User: My starting design is a nanobody against a beta-lactamase-inhibitor-like PepSY-like domain-containing protein from unclassified Bacteroidota. How does it sit?

Target: MSFSFLKKDHKSIPEFINLKLFTFFPRAINIEWNKNQNTFEALFYMDEVELIAKLNDKGELIEYKKNIRKNEIPETVRLKTCEHGEIMSAIAIYFGEKEHYEIIIRQKDLVRYLLILDSQGTLLEKRMV

Starting nanobody: QVQLQESGGGLVQAGGSLRVSCAASGRTISDLVTAWFRQAPGKEREFLAAMNLREATVYGDSVRGRFTISRDYAKNSVDLQLDGLRPEDTAVYYCAAFLPPYGPSLREPAVYWGQGTQVTVSS

Structure prediction before any mutation:
Amino acid sequence: MSFSFLKKDHKSIPEFINLKLFTFFPRAINIEWNKNQNTFEALFYMDEVELIAKLNDKGELIEYKKNIRKNEIPETVRLKTCEHGEIMSAIAIYFGEKEHYEIIIRQKDLVRYLLILDSQGTLLEKRMV
Amino acid sequence: QVQLQESGGGLVQAGGSLRVSCAASGRTISDLVTAWFRQAPGKEREFLAAMNLREATVYGDSVRGRFTISRDYAKNSVDLQLDGLRPEDTAVYYCAAFLPPYGPSLREPAVYWGQGTQVTVSS
């Protein structure tokens, strides 16, 4: 799954925000910034994985998302997801002390659904896509 | 743990150049996010430049185009070339190294500071 829809001109990003991103994601490359009011979002790659990170105007890391492979999904989450269909793609979302999983599944009739689960495998949202 | 030692400071005339160096021990420089800062008396510490593990660089607005960050792998150092120096560049120059955790983390990474090297630019 690609985050390319976040591409924006990187002008007006305070340079210390770039330093802060380096400190959280030390192998980040191809960094593209977007500014939303009081937050800065970076689209980048690290270790050939596409990520999005959100920092506040103090340079604190609020949230990040990363594409993950099927085998990187925690077993409890993966088992719950498989009850709904075949896993097509997965994004891990990290914020605070929590993590959620955004997973696209396909059922036998080829209909696709977006699932959002917490780290315990609790289904939070299911919608057709 | 990481230890950092700056060198190369001194007195230089306005318009001149100087190269400051930050030698690291305890870790290979290629495993560290490294940065240079400076602090003049009565002012807050100012960000100058940084380099990540992939050699991507970022510069502070006040020094863009005049300062250049680089690595010297033979010396295990991160260097800052200071060109077009002005009296207002007079400060103690500090290097810093950041060692983030191996896995993904929202935690602030460990930071190590050098003792600083004085750069004085005469008018």
């Amino acid at each position: 799954m690609s985050f390319s829809f976040l591409k924006k001109d990187h002008k007006s990003i305070p340079e210390f925000i770039n330093l802060k991103l380096f400190t959280f994601f030390p192998r980040a490359i191809n960094i593209e910034w977007n500014k939303n009011q009081n937050t800065f979002e970076a689209l980048f790659y690290m270790d050939e994985v596409e990520l999005i990170a959100k920092l506040n105007d103090k340079g604190e890391l609020i949230e990040y998302k990363k594409n993950i492979r099927k085998n990187e999904i925690p077993e409890t989450v993966r088992l719950k997801t498989c009850e709904h269909g075949e896993i097509m793609s997965a994004i891990a979302i990290y914020f605070g002390e929590k993590e959620h999983y955004e997973i696209i599944i396909r059922q036998k009739d080829l209909v696709r659904y977006l699932l959002i689960l917490d780290s315990q495998g609790t289904l939070l949202e299911k919608r057709m896509v | 743990q990481v230890q950092l030692q700056e060198s190369g400071g001194g007195l230089v005339q306005a318009g001149g150049s100087l190269r400051v160096s930050c030698a690291a021990s305890g870790r290979t420089i290629s495993d560290l996010v490294t940065a240079w800062f400076r602090q003049a008396p009565g002012k807050e510490r100012e960000f100058l430049a940084a380099m990540n593990l992939r050699e991507a660089t970022v510069y502070g607005d006040s020094v863009r185009g005049r300062f250049t960050i680089s690595r010297d792998y033979a010396k295990n150092s991160v260097d800052l070339q200071l060109d077009g120096l002005r009296p207002e560049d007079t400060a103690v120059y500090y290097c810093a190294a950041f060692l983030p955790p191996y896995g993904p983390s929202l935690r602030e990474p460990a930071v190590y500071w050098g003792q600083g090297t004085q750069v004085t630019v005469s008018s």

Reply: All structures and outcomes here are predictions, not experimental findings. Numbering runs sequentially along each chain, not by an antibody scheme.

The nanobody's framework residues F37 and F47 rest on L19 in a target helix. CDR2 covers target F22 and the following loop, P26 to I29. CDR3 spans the helix and reaches a patch around target Y64 and F95. Each step is compared with the best design so far, called the reference.

User: In CDR3, P100 lies against target P26. Would ordering P100S give me a better binder?

Reply: No, a far worse one is predicted. The variant has no reliable pose, so its contacts cannot be read. Proline's rigid ring may help shape CDR3 in this design. P100 stays.

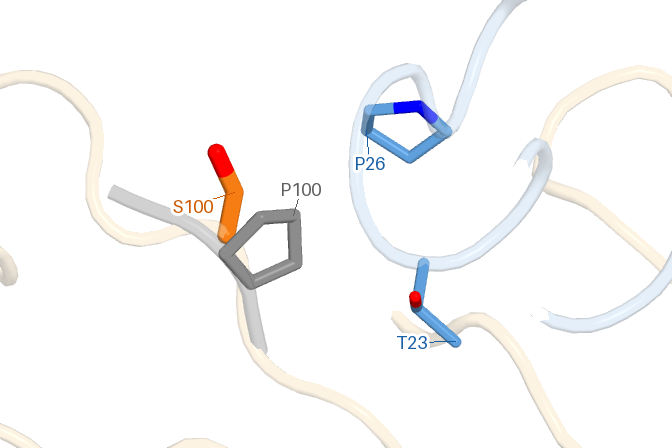
P100S laid onto the earlier pose near target T23 and P26, with the old side chain gray, the new one orange and target residues blue. In every panel, a dashed line is a polar contact in that particular model; some don't hold up in repeat predictions, and the text doesn't count them.

User: L106 in CDR3 touches target L61, Y64, F95 and G96. Would L106Y outcompete the reference?

Reply: Yes, it is predicted to. Tyrosine keeps those contacts, adds target I62 and Y94, and hydrogen-bonds to the backbone of I62, E63, Y94, F95 and G96. The patch probably suits a ring that covers its nonpolar side chains while offering a hydroxyl to its backbone. L106Y joins the reference.

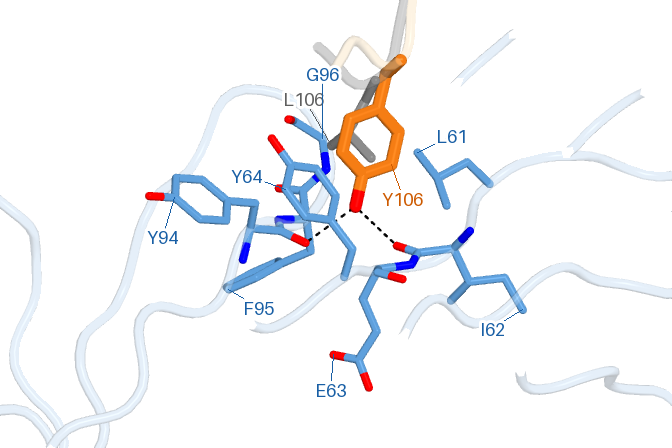
L106Y among target L61 to Y64 and Y94 to G96.

User: Y102 in CDR3 hydrogen-bonds through its backbone to target R27. Rate Y102R: helps, hurts, or neutral?

Reply: Neutral, by prediction. Arginine keeps that bond, and binder P104 gains a backbone hydrogen bond to target Y64. A main-chain contact probably depends little on the side chain. Y102 stays.

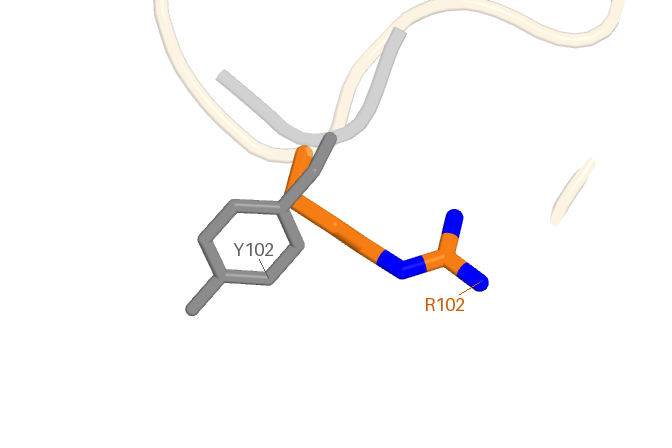
Y102R, with no target residue near enough to draw.

User: R54 in CDR2 rests against target R27 and I29. If R54A were built, would it beat the reference?

Reply: Most likely yes, as modelled. Alanine still touches R27 but gives up I29. Binder S105 gains a backbone hydrogen bond with target F24, while binder V33 and L53 lose contact with target P26 and R27, respectively. Removing a positive charge beside R27 plausibly relieves repulsion. R54A is carried forward.

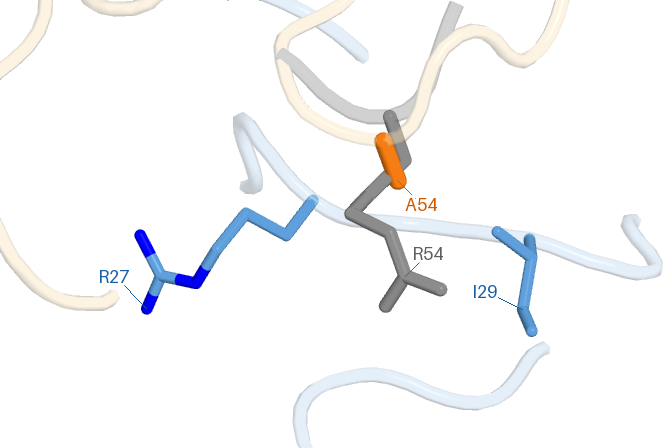
R54A beside target R27 and I29.

User: F98 in CDR3 sits on target L19 and T23. Would F98Y help or hurt the interaction?

Reply: Neither, really, in the prediction. Tyrosine covers the same helix residues, so the ring seems to do the work, with little added by the hydroxyl. F98 stays.

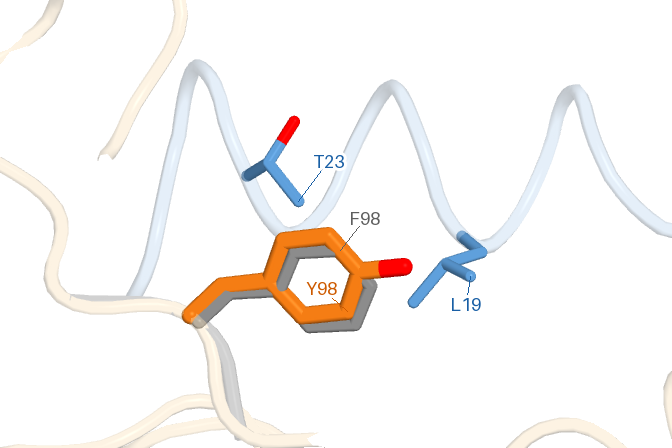
F98Y against target L19 and T23.

User: Binder P100 still touches target P26. Would ordering P100S on the present reference give me a better binder?

Reply: No, an equivalent one is predicted. Serine touches P26 and hydrogen-bonds to the backbone of target T23, while binder S105 loses its bond with target F24. This mutation was very costly earlier. Perhaps the design now depends less on proline's rigidity, though neither L106Y nor R54A can be credited alone. The reference keeps proline.

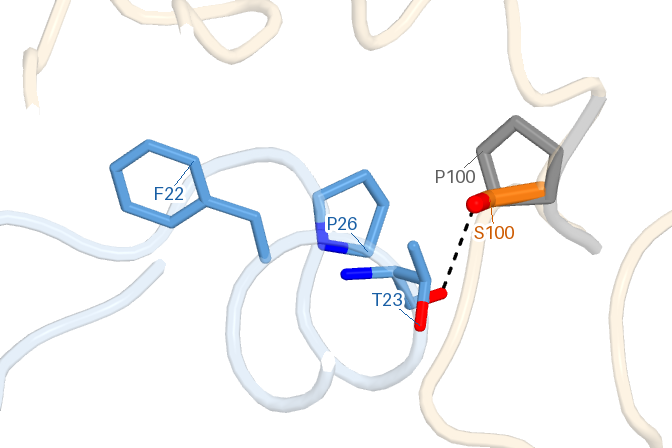
P100S near target F22, T23 and P26.

User: L53 in CDR2 leans on target P26, and their backbones share a hydrogen bond. Would L53Y outcompete the reference?

Reply: No, it is predicted to lose by a wide margin. Tyrosine keeps both interactions and reaches target R27. In CDR3, however, Y102 loses its bond to R27, and P104 leaves target F25 and M46. The larger ring may unsettle how the neighboring loops sit. L53 stays.

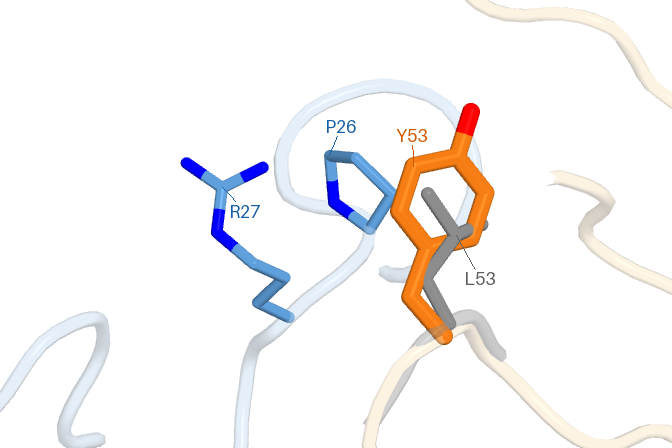
L53Y beside target P26 and R27.

User: N52 in CDR2 contacts target F22 and P26 and hydrogen-bonds to the backbone of P26 and A28. If N52P were built, would it beat the reference?

Reply: Probably not; it is expected to fall far short. Proline retains only the F22 contact. Binder A50 and A56 also leave F22, and V58 leaves target N18. Proline cannot donate hydrogen bonds, and a new backbone bond between binder A54 and target P26 apparently fails to compensate. N52 stays.

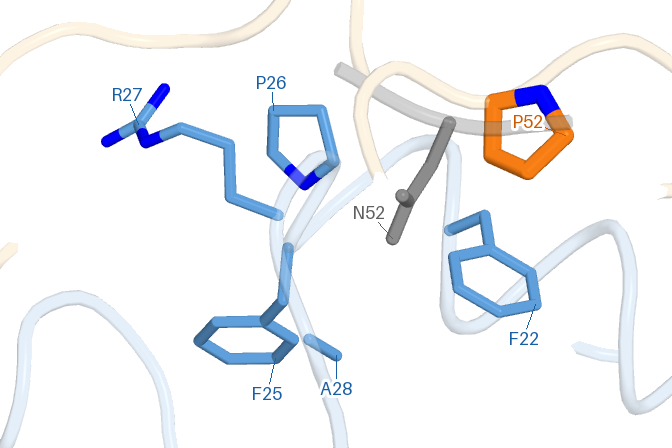
N52P with target F22 and F25 to A28.

User: Y59 in CDR2 only grazes target E15. Rate Y59H: helps, hurts, or neutral?

Reply: Neutral, as computed. Histidine makes no lasting contact with the target, and there was probably little to lose at this edge. Y59 stays.

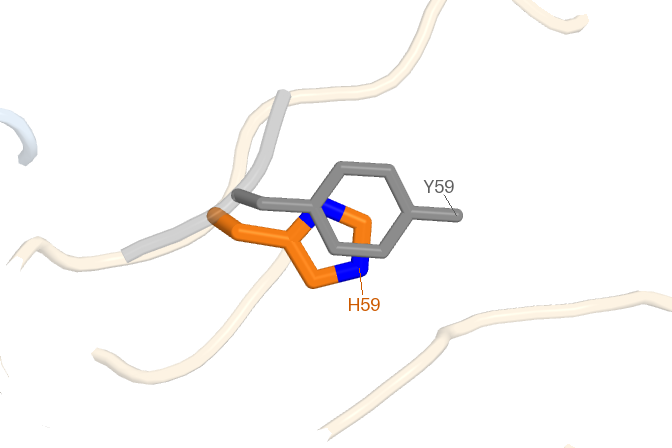
Y59H, with no target residue close enough to show.

User: A35 in CDR1 just brushes target L19. Would A35I help or hurt?

Reply: Hurt, the prediction says. Isoleucine makes equally faint contact, while binder F37 and F98 lose their hold on L19 and S105 loses its bond with target F24. The branched side chain may crowd its neighbors without replacing their contacts. A35 stays.

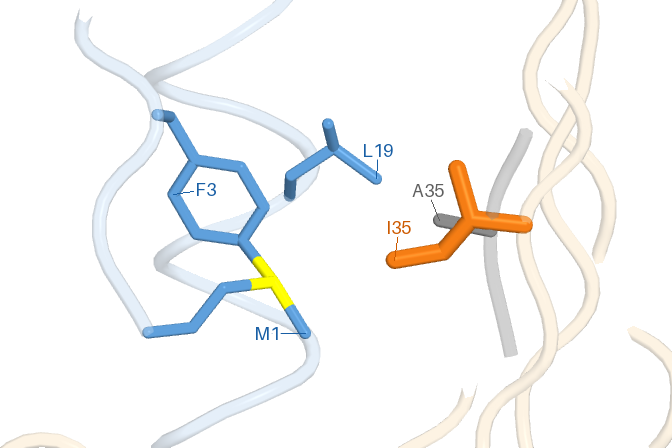
A35I with target M1, F3 and L19.

User: V33 in CDR1 meets target F22. Would ordering V33F give me a better binder?

Reply: No, a comparable one is expected. The pose shifts, and phenylalanine spans target L19, F22 and T23. Binder F37 and F98 leave L19 and A50 leaves F22, while G103 gains a backbone bond with T23. Gains and losses seem to cancel, and V33 stays.

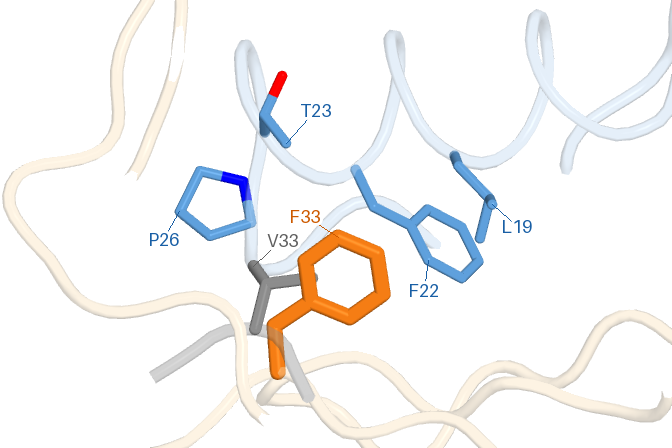
V33F with target L19, F22, T23 and P26.

User: Back to binder N52, which touches target F22 and P26 and bonds to the loop backbone. Would N52Y outcompete the reference?

Reply: No, it is predicted to lose heavily. No dependable pose emerges, so contacts cannot explain the result. A bulky ring probably cannot reproduce the small amide's hydrogen bonds. The reference is unchanged.

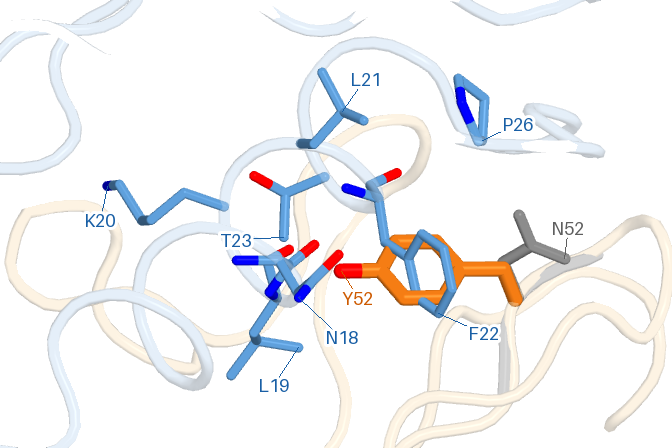
N52Y laid onto the earlier pose, with target N18 to T23 and P26.

User: E108 in CDR3 forms a salt bridge with target K20. Rate E108F: helps, hurts, or neutral?

Reply: Hurts, as modelled. Phenylalanine lies against target K20, T23 and F24, but the salt bridge disappears, as do the backbone bonds made by binder Y102 and S105. Added nonpolar contact apparently does not repay those polar losses. E108 stays.

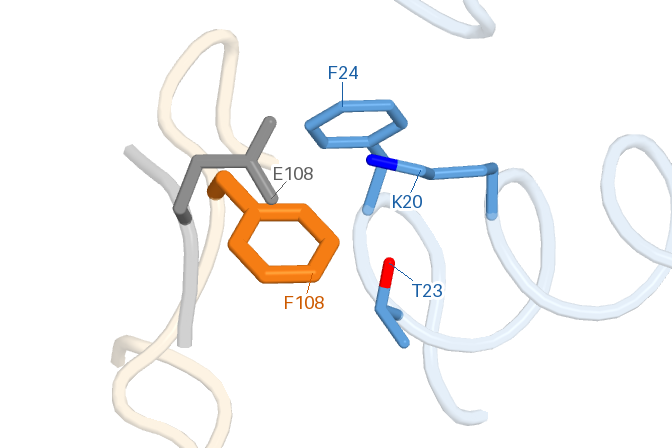
E108F beside target K20, T23 and F24.

User: Binder N52 again sits between target F22 and P26, bonded to the loop. If N52M were built, would it beat the reference?

Reply: Probably not; it is predicted to fall far behind, with no trustworthy pose. Methionine is flexible but, like proline and tyrosine, lacks the amide. That points to asparagine's hydrogen bonding as the likely requirement, and N52 stays.

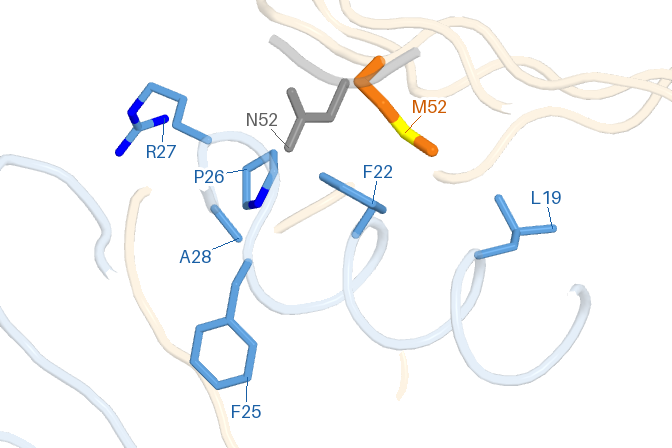
N52M with target L19, F22 and F25 to A28.

User: A50 in CDR2 rests on target F22. Would A50G help or hurt?

Reply: Neither, really, by prediction. Glycine hardly reaches F22, while binder V33 picks up target P26 and binder A35 settles on target L19. These small gains may offset the lost methyl group. A50 stays.

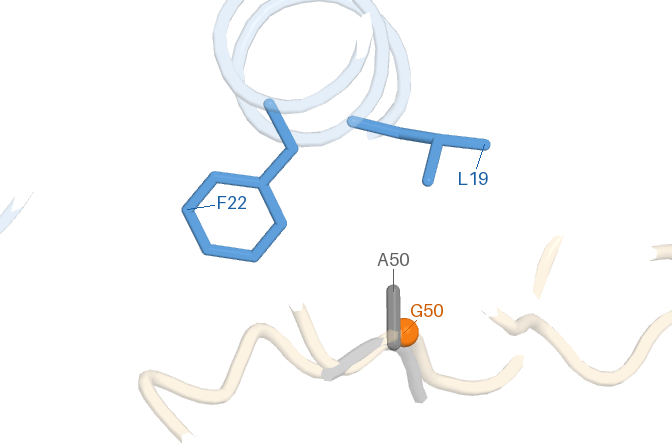
A50G near target L19 and F22.

User: Which design comes out best overall?

Reply: The one carrying R54A and L106Y. It is predicted to bind better than the start, with moderate confidence in its modelled interface.

Final nanobody: QVQLQESGGGLVQAGGSLRVSCAASGRTISDLVTAWFRQAPGKEREFLAAMNLAEATVYGDSVRGRFTISRDYAKNSVDLQLDGLRPEDTAVYYCAAFLPPYGPSYREPAVYWGQGTQVTVSS

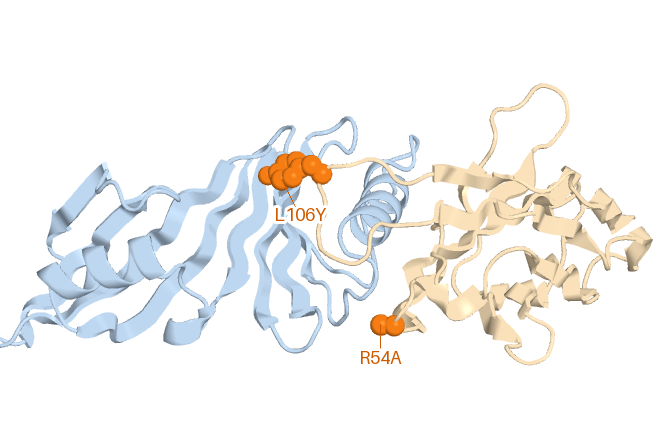
The final complex, with the target pale blue, the binder pale orange and the R54A and L106Y side chains as orange spheres.

User: What does this target want from a binder?

Reply: The predictions favor covering three areas. At the target's P26 to A28 loop, they favor binder N52 hydrogen-bonding to the backbone, leucine at 53, and a small uncharged residue at 54 beside target R27. At the patch around target Y64 and F95, they favor tyrosine at 106, which combines packing with hydrogen bonds. Along the helix, the best design keeps aromatic F37, F47 and F98 on target L19, and acidic E108 opposite target K20.

The mutations tried at binder positions 33, 50, 59, 98 and 102 make little predicted difference. Proline is the safer choice at 100, since serine is tolerated only in the improved design. The predictions argue against replacing N52, adding bulk at 35 or 53, keeping arginine at 54, or trading the E108 salt bridge for an aromatic ring.